The starting design is a 125-residue nanobody (VHH) directed at a protein from Pseudomonadota that contains a surface-adhesin protein E-like domain.

Target: MNKLITVILGLLLSSACYASGNWVKIMENEDAVLFLDKDSITQTQVEHVKRAELIFNNKKNAYSTVTVYEINCKSKQDHRVKISDYEKADAQGKLLGSQVINEPLEPADQRAVDLICH

Starting nanobody: QVQLVESGGGSVQAGGSLRLSCVASGDTSSIRTMGWFRQAPGKEREGVAALPIIFGSTYYADSVKGRFTVSLDNAKNTVYLQMNSLKPEDTALYYCAAPLSMNMFDIFLGRPNYWGQGTQVTVSA

The structures and binding effects described here are computed, with no experiment behind them. Residues are numbered sequentially along each chain, not by an antibody scheme.

The nanobody lays CDR3 across the target's strands. Its Met102 lies against target Tyr63, Asp85 and Leu96, while Asn103, Met104 and Phe105 gather around target Phe56. Binder Asp106 pairs with target Arg80, and binder Arg111 with target Asp78 and Glu106. CDR2 covers the target's surface from Asn58 to Tyr63, with further polar contacts coming from CDR1 and the framework. Each candidate is compared with the parent, the best design up to that point.

## Candidate 1: D106E

D106E in CDR3 is predicted to be tolerated, ranking about level with the parent. Glutamate keeps the salt bridge to target Arg80, suggesting that either acid can reach it. Elsewhere, binder Asp62 comes near the like-charged target Glu30. The parent stays.

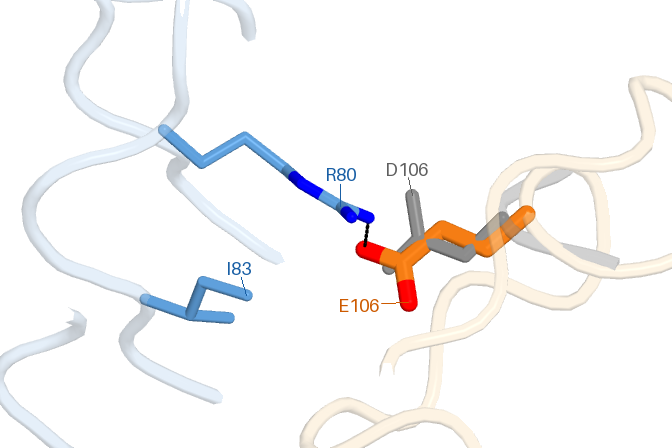
D106E beside target Arg80 and Ile83, with the old side chain gray, the new one orange and target residues blue. The close-ups each come from a single predicted structure, whose polar contacts are dashed; the text counts only contacts that most of the models share.

## Candidate 2: D106N/L109N

The CDR3 pair D106N/L109N comes out far behind in the prediction, and no reliable pose emerges. It removes both the charge facing target Arg80 and the leucine resting on target Met27. Either loss could be responsible.

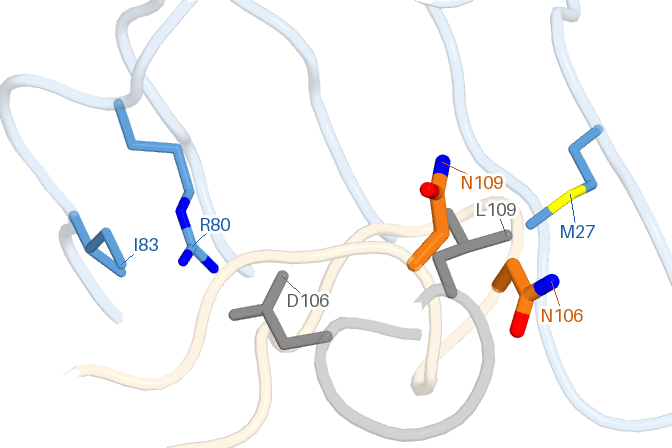
D106N/L109N overlaid on the parent's pose, with target Met27, Arg80 and Ile83.

## Candidate 3: P52V/F55Y

With P52V/F55Y in CDR2, the design ranks much higher and becomes the parent. Val52 only grazes target Tyr63, where proline sat snugly, and Tyr55 lies against target Asn61 and Tyr63 as phenylalanine did. Binder Ser30, Leu100 and Asn103 lose backbone hydrogen bonds. These contacts do not explain the gain, and neither substitution can be credited separately.

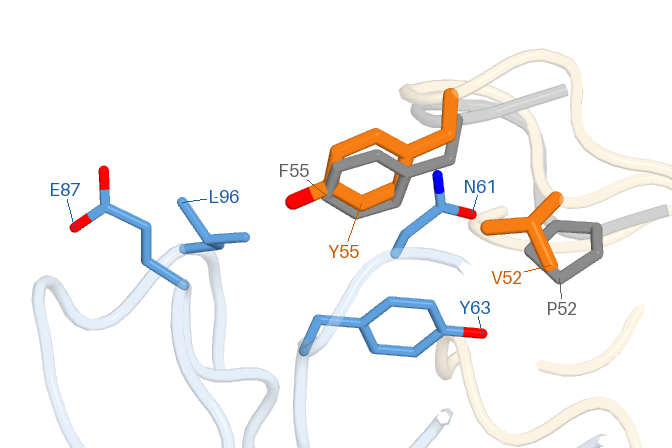
P52V/F55Y among target Asn61, Tyr63, Glu87 and Leu96.

## Candidate 4: Y55S/R111E

Y55S/R111E is predicted to be severely damaging, leaving the binder's placement uncertain. Serine strips away the CDR2 ring that covered target Asn61 and Tyr63. In CDR3, glutamate reverses a charge that paired with target Asp78, Glu103 and Glu106, so repulsion may add to the lost packing.

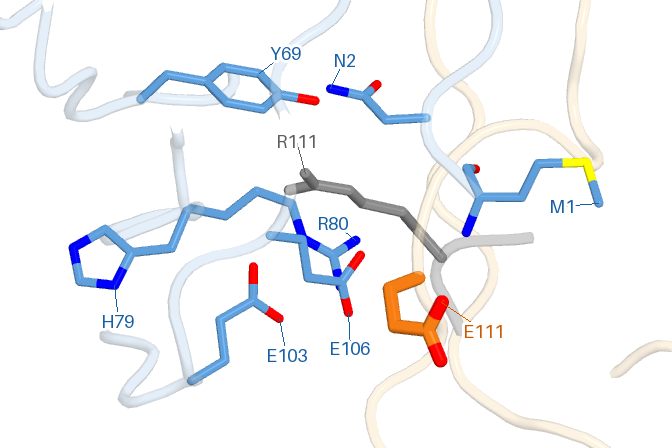
R111E from Y55S/R111E, overlaid on the parent's pose near target Arg80, Glu103 and Glu106.

## Candidate 5: R111L

R111L ranks far lower than the parent. Leucine leans on target Arg80 but gives up the backbone hydrogen bond to it and the salt bridges to the surrounding acids. The pose shifts: binder Leu109 leaves target Met27, and binder Tyr55 hydrogen-bonds to the backbone of target Glu87. A positive charge at 111 appears to anchor CDR3, despite the nearby target arginine.

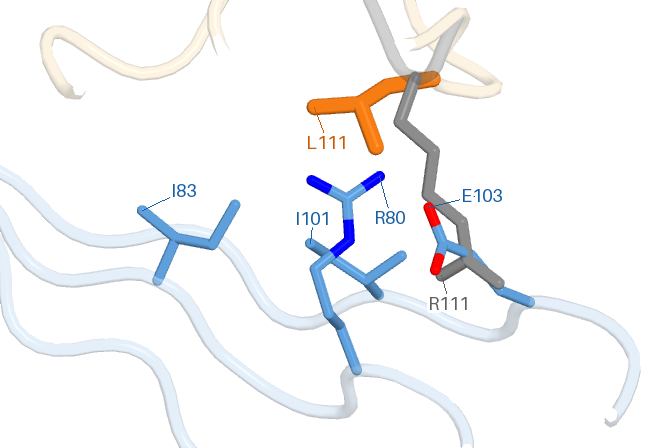
R111L with the parent overlaid on the new pose, near target Arg80, Ile101 and Glu103.

## Candidate 6: M104R

The prediction puts M104R far behind, without a dependable pose. The parent's methionine, in the middle of CDR3, nestles against target Asp31 and Phe56. Although the aspartate might seem to invite arginine, burying a charged group beside the phenylalanine probably costs too much.

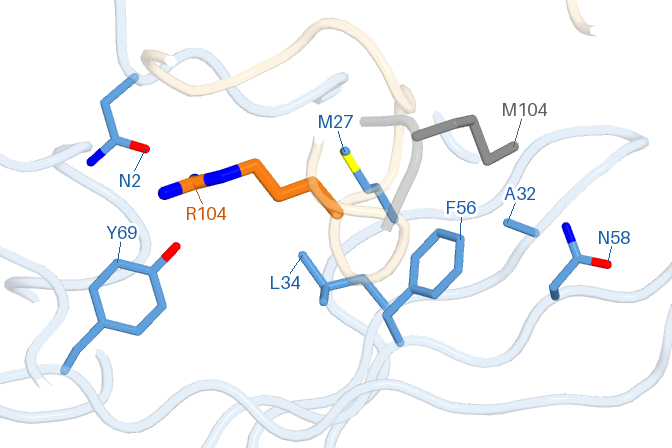
M104R overlaid on the parent's pose, with target Ala32, Leu34, Phe56 and Asn58.

## Candidate 7: S101D

S101D in CDR3 is predicted to be highly damaging, and the complex cannot be modelled with confidence. Serine fits against target Ile83. Aspartate would bring a larger, charged group to that nonpolar side chain and near target Asp85, which plausibly accounts for the drop.

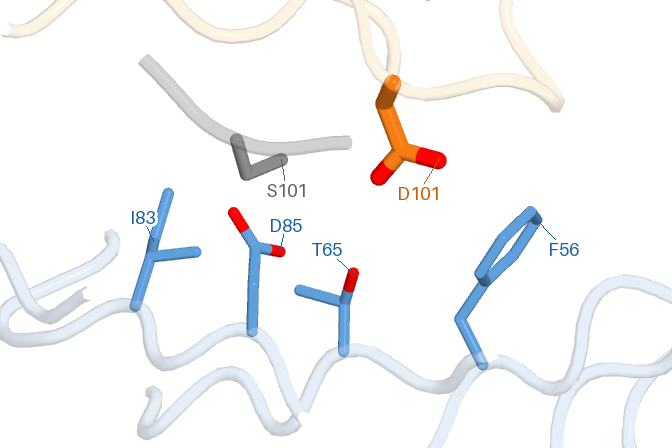
S101D overlaid on the parent's pose, with target Thr65, Ile83 and Asp85.

## Candidate 8: N103M

Substituting N103M sends the design much lower in the ranking. This CDR3 asparagine touches both Phe56 and Thr65 of the target, whereas methionine keeps only Phe56. The compact amide seems to fit in a way that a longer, greasier chain does not.

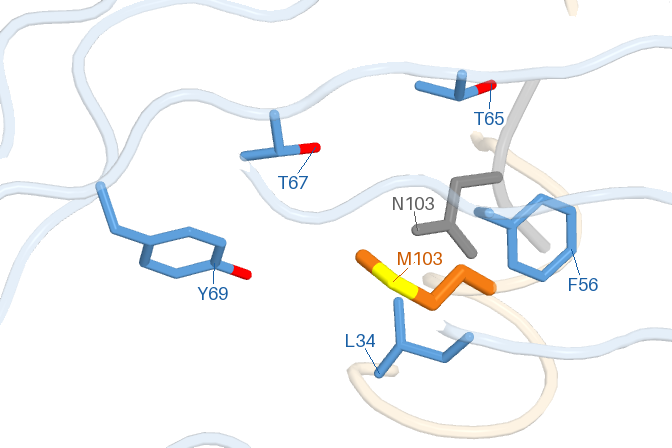
N103M near target Leu34, Phe56 and Thr65.

## Candidate 9: Y55L

Y55L comes out behind in the prediction. Leucine still contacts target Asn61 and Tyr63, and the hydrogen bond to Asn61 passes from binder Ser57 to Tyr59. Binder Ser30 regains its bond to target Gln99, while binder Asp62 approaches target Glu30. A flat ring may cover this patch better than a branched chain.

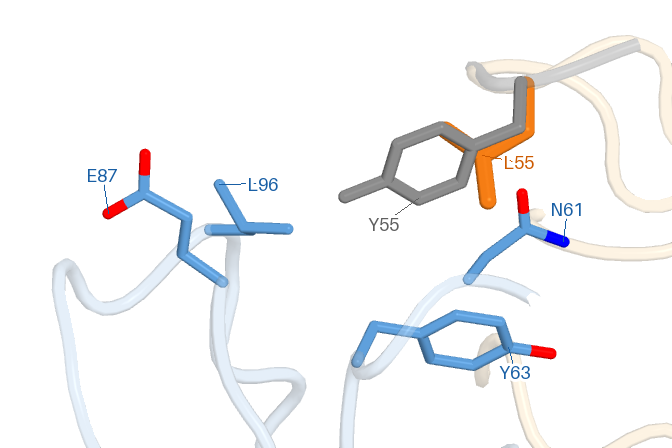
Y55L among target Asn61, Tyr63, Glu87 and Leu96.

## Candidate 10: N103Y

For N103Y the predicted damage is large, and no trustworthy pose is found. Tyrosine is probably too bulky for the space asparagine occupies against target Phe56 and Thr65. As with methionine, a larger side chain does not help here.

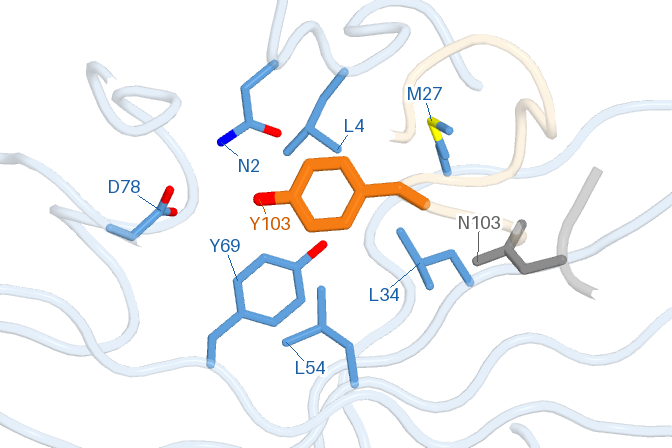
N103Y overlaid on the parent's pose, with target Met27, Leu34, Leu54 and Tyr69.

## Candidate 11: M102Q

M102Q in CDR3 ranks far lower. Glutamine preserves the backbone hydrogen bonds and packing with target Tyr63 and Asp85, and adds bonds to the backbone of target Ser64 and Tyr86, but loses contact with target Leu96. The extra bonds may not repay the cost of pulling an amide out of water into a site suited to methionine.

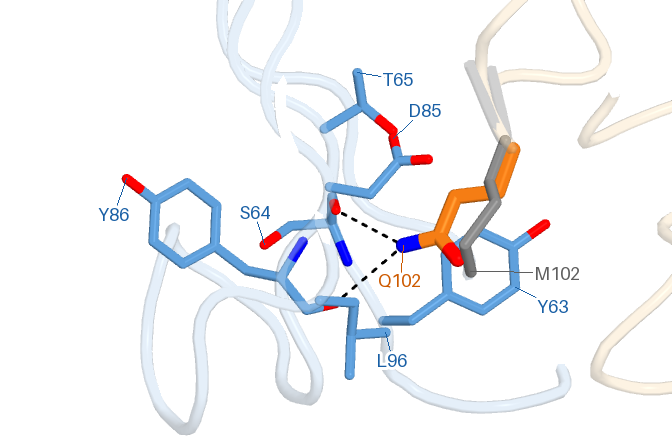
M102Q with target Tyr63, Ser64, Asp85, Tyr86 and Leu96.

## Candidate 12: I54R

I54R in CDR2 is predicted to be advantageous and is carried forward. Isoleucine had no consistent contact with the target, while arginine reaches target Leu96, which binder Met102 no longer touches. No salt bridge forms, so any direct benefit may come from the long side chain's packing.

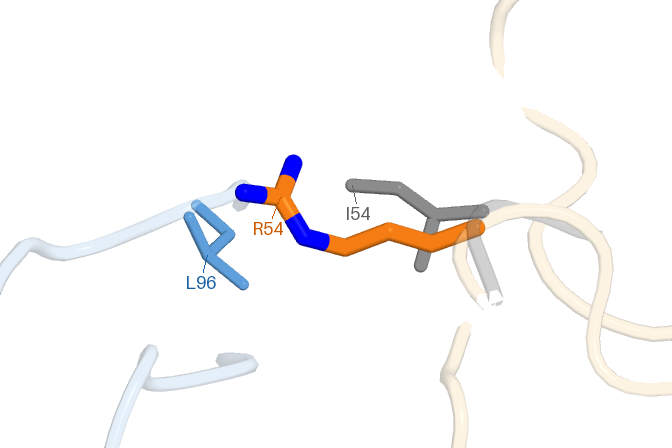
I54R beside target Leu96.

## Candidate 13: M104Y

M104Y comes out ahead in the prediction, giving a new parent. Tyrosine keeps methionine's contact with target Phe56 and trades target Asp31 for Ala32. Binder Ser30 also picks up a backbone hydrogen bond to target Gln99. Given the result with arginine, the site seems to favor an uncharged side chain with a broad nonpolar face.

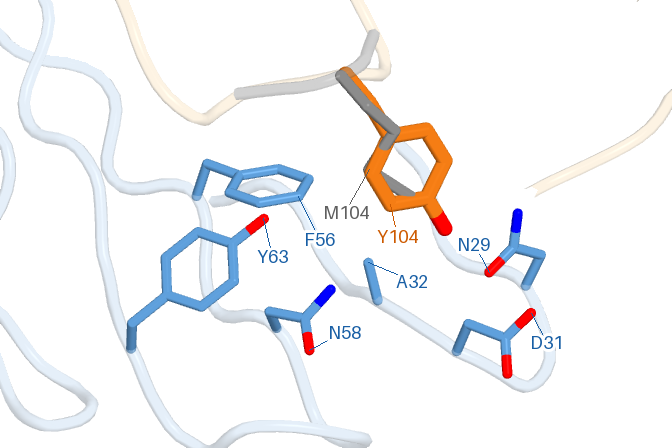
M104Y among target Asp31, Ala32, Phe56 and Asn58.

## Candidate 14: N103P

N103P falls far behind in the prediction and yields no convincing pose. In this parent, Asn103 sits against target Phe56 and Thr65 and makes a backbone hydrogen bond to Thr65. Proline lacks a backbone NH and restricts the loop's shape, either of which could disrupt that fit.

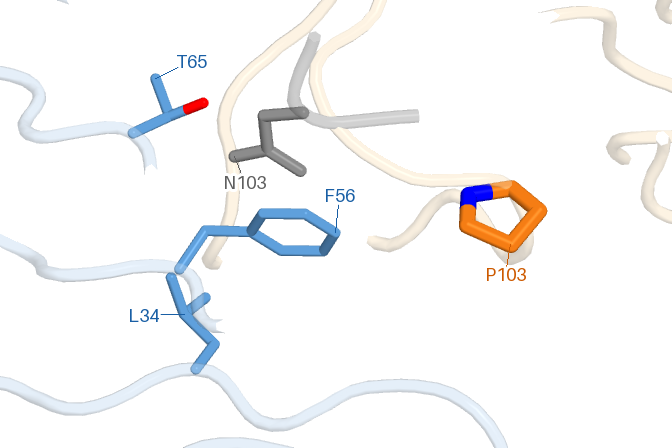
N103P overlaid on the parent's pose, with target Leu34, Phe56 and Thr65.

## Candidate 15: Y104K/D106G

Together, Y104K/D106G rank much lower, with the binding mode left unresolved. Lysine puts a charge where the ring met target Ala32 and Phe56, and glycine removes the salt bridge to target Arg80 while loosening CDR3. The result echoes M104R and D106N/L109N, but the two effects cannot be separated.

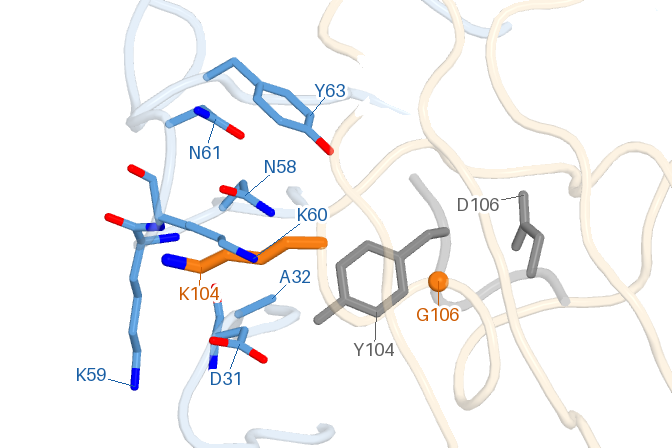
Y104K/D106G overlaid on the parent's pose, with target Asp31, Ala32, Asn58 and Tyr63.

## Candidate 16: R32M/T58D

R32M/T58D is predicted to be tolerated, with no clear gain, so the parent is retained. In CDR1, Arg32 paired with target Asp85 at the start but only brushes it in this parent, as does methionine. In CDR2, Asp58 makes a backbone hydrogen bond to target Lys60, which threonine scarcely reached. Both side chains appear peripheral.

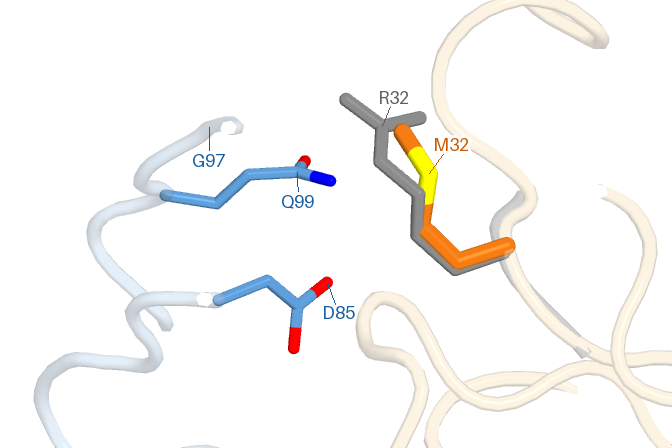
R32M from R32M/T58D, near target Asp85, Gly97 and Gln99.

## Candidate 17: R54L

R54L ranks about even with the parent, which keeps its arginine. Leucine makes only glancing contact with target Leu96. Neither a positive charge nor close packing therefore seems essential at 54, leaving the earlier gain over isoleucine largely unexplained.

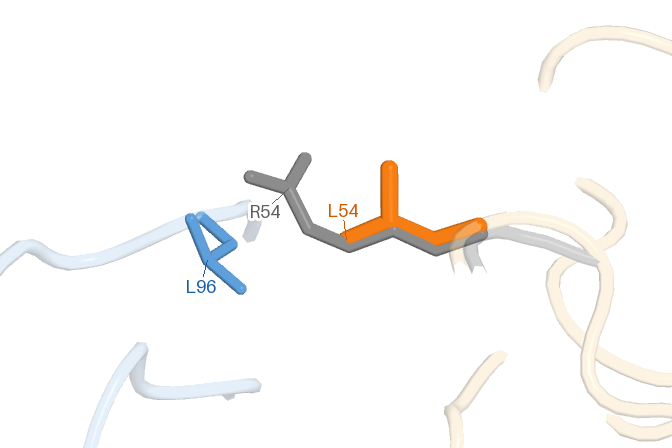
R54L beside target Leu96.

## Candidate 18: V52R

The prediction finds V52R strongly damaging. Arginine presses on target Tyr63 more than valine did, but its CDR2 neighbors Arg54, Tyr55 and Tyr59 lose contact with target Leu96, Asn61 and Lys60, respectively. Binder Phe105 gains target Glu28 and Val33, evidently without compensating. The long, charged side chain probably pries CDR2 away.

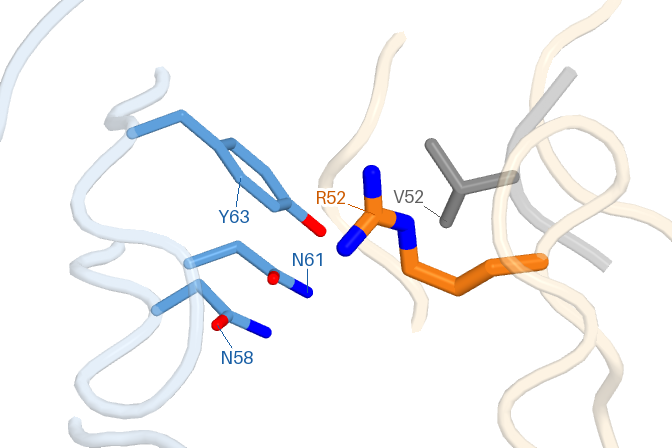
V52R near target Asn58, Asn61 and Tyr63.

## The resulting design

The best design overall is candidate 13, carrying P52V/I54R/F55Y/M104Y. It ranks far higher than the start, and its interface is predicted with confidence.

Final nanobody: QVQLVESGGGSVQAGGSLRLSCVASGDTSSIRTMGWFRQAPGKEREGVAALVIRYGSTYYADSVKGRFTVSLDNAKNTVYLQMNSLKPEDTALYYCAAPLSMNYFDIFLGRPNYWGQGTQVTVSA

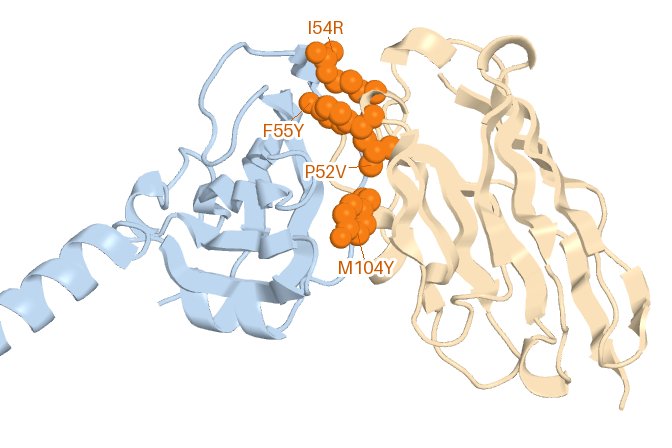
The final complex, with the target pale blue, the binder pale orange and side chains that differ from the start shown as orange spheres.

## What the predictions favor

CDR3 carries most of the modelled interface. The predictions favor a small, neutral Ser101 against target Ile83, Met102 against target Tyr63 and Asp85, and Asn103 against target Phe56 and Thr65. Tyrosine is preferred at binder position 104, beside target Ala32 and Phe56. Binder Phe105, never varied, spans target Met27, Asn29, Ala32, Leu34 and Phe56.

Charge is favored at the edge of this core, where binder Arg111 meets target Asp78 and Glu106. Either acid serves at binder position 106, opposite target Arg80, although that charge was only removed alongside other substitutions. In CDR2, the predictions favor a compact residue at 52 and an aromatic ring at 55, over target Asn61 and Tyr63. Binder positions 32, 54 and 58 allow more latitude.

The changes to avoid are a charge at binder positions 52, 101 or 104, a polar amide at 102, a larger residue or proline at 103, and loss of the positive charge at 111.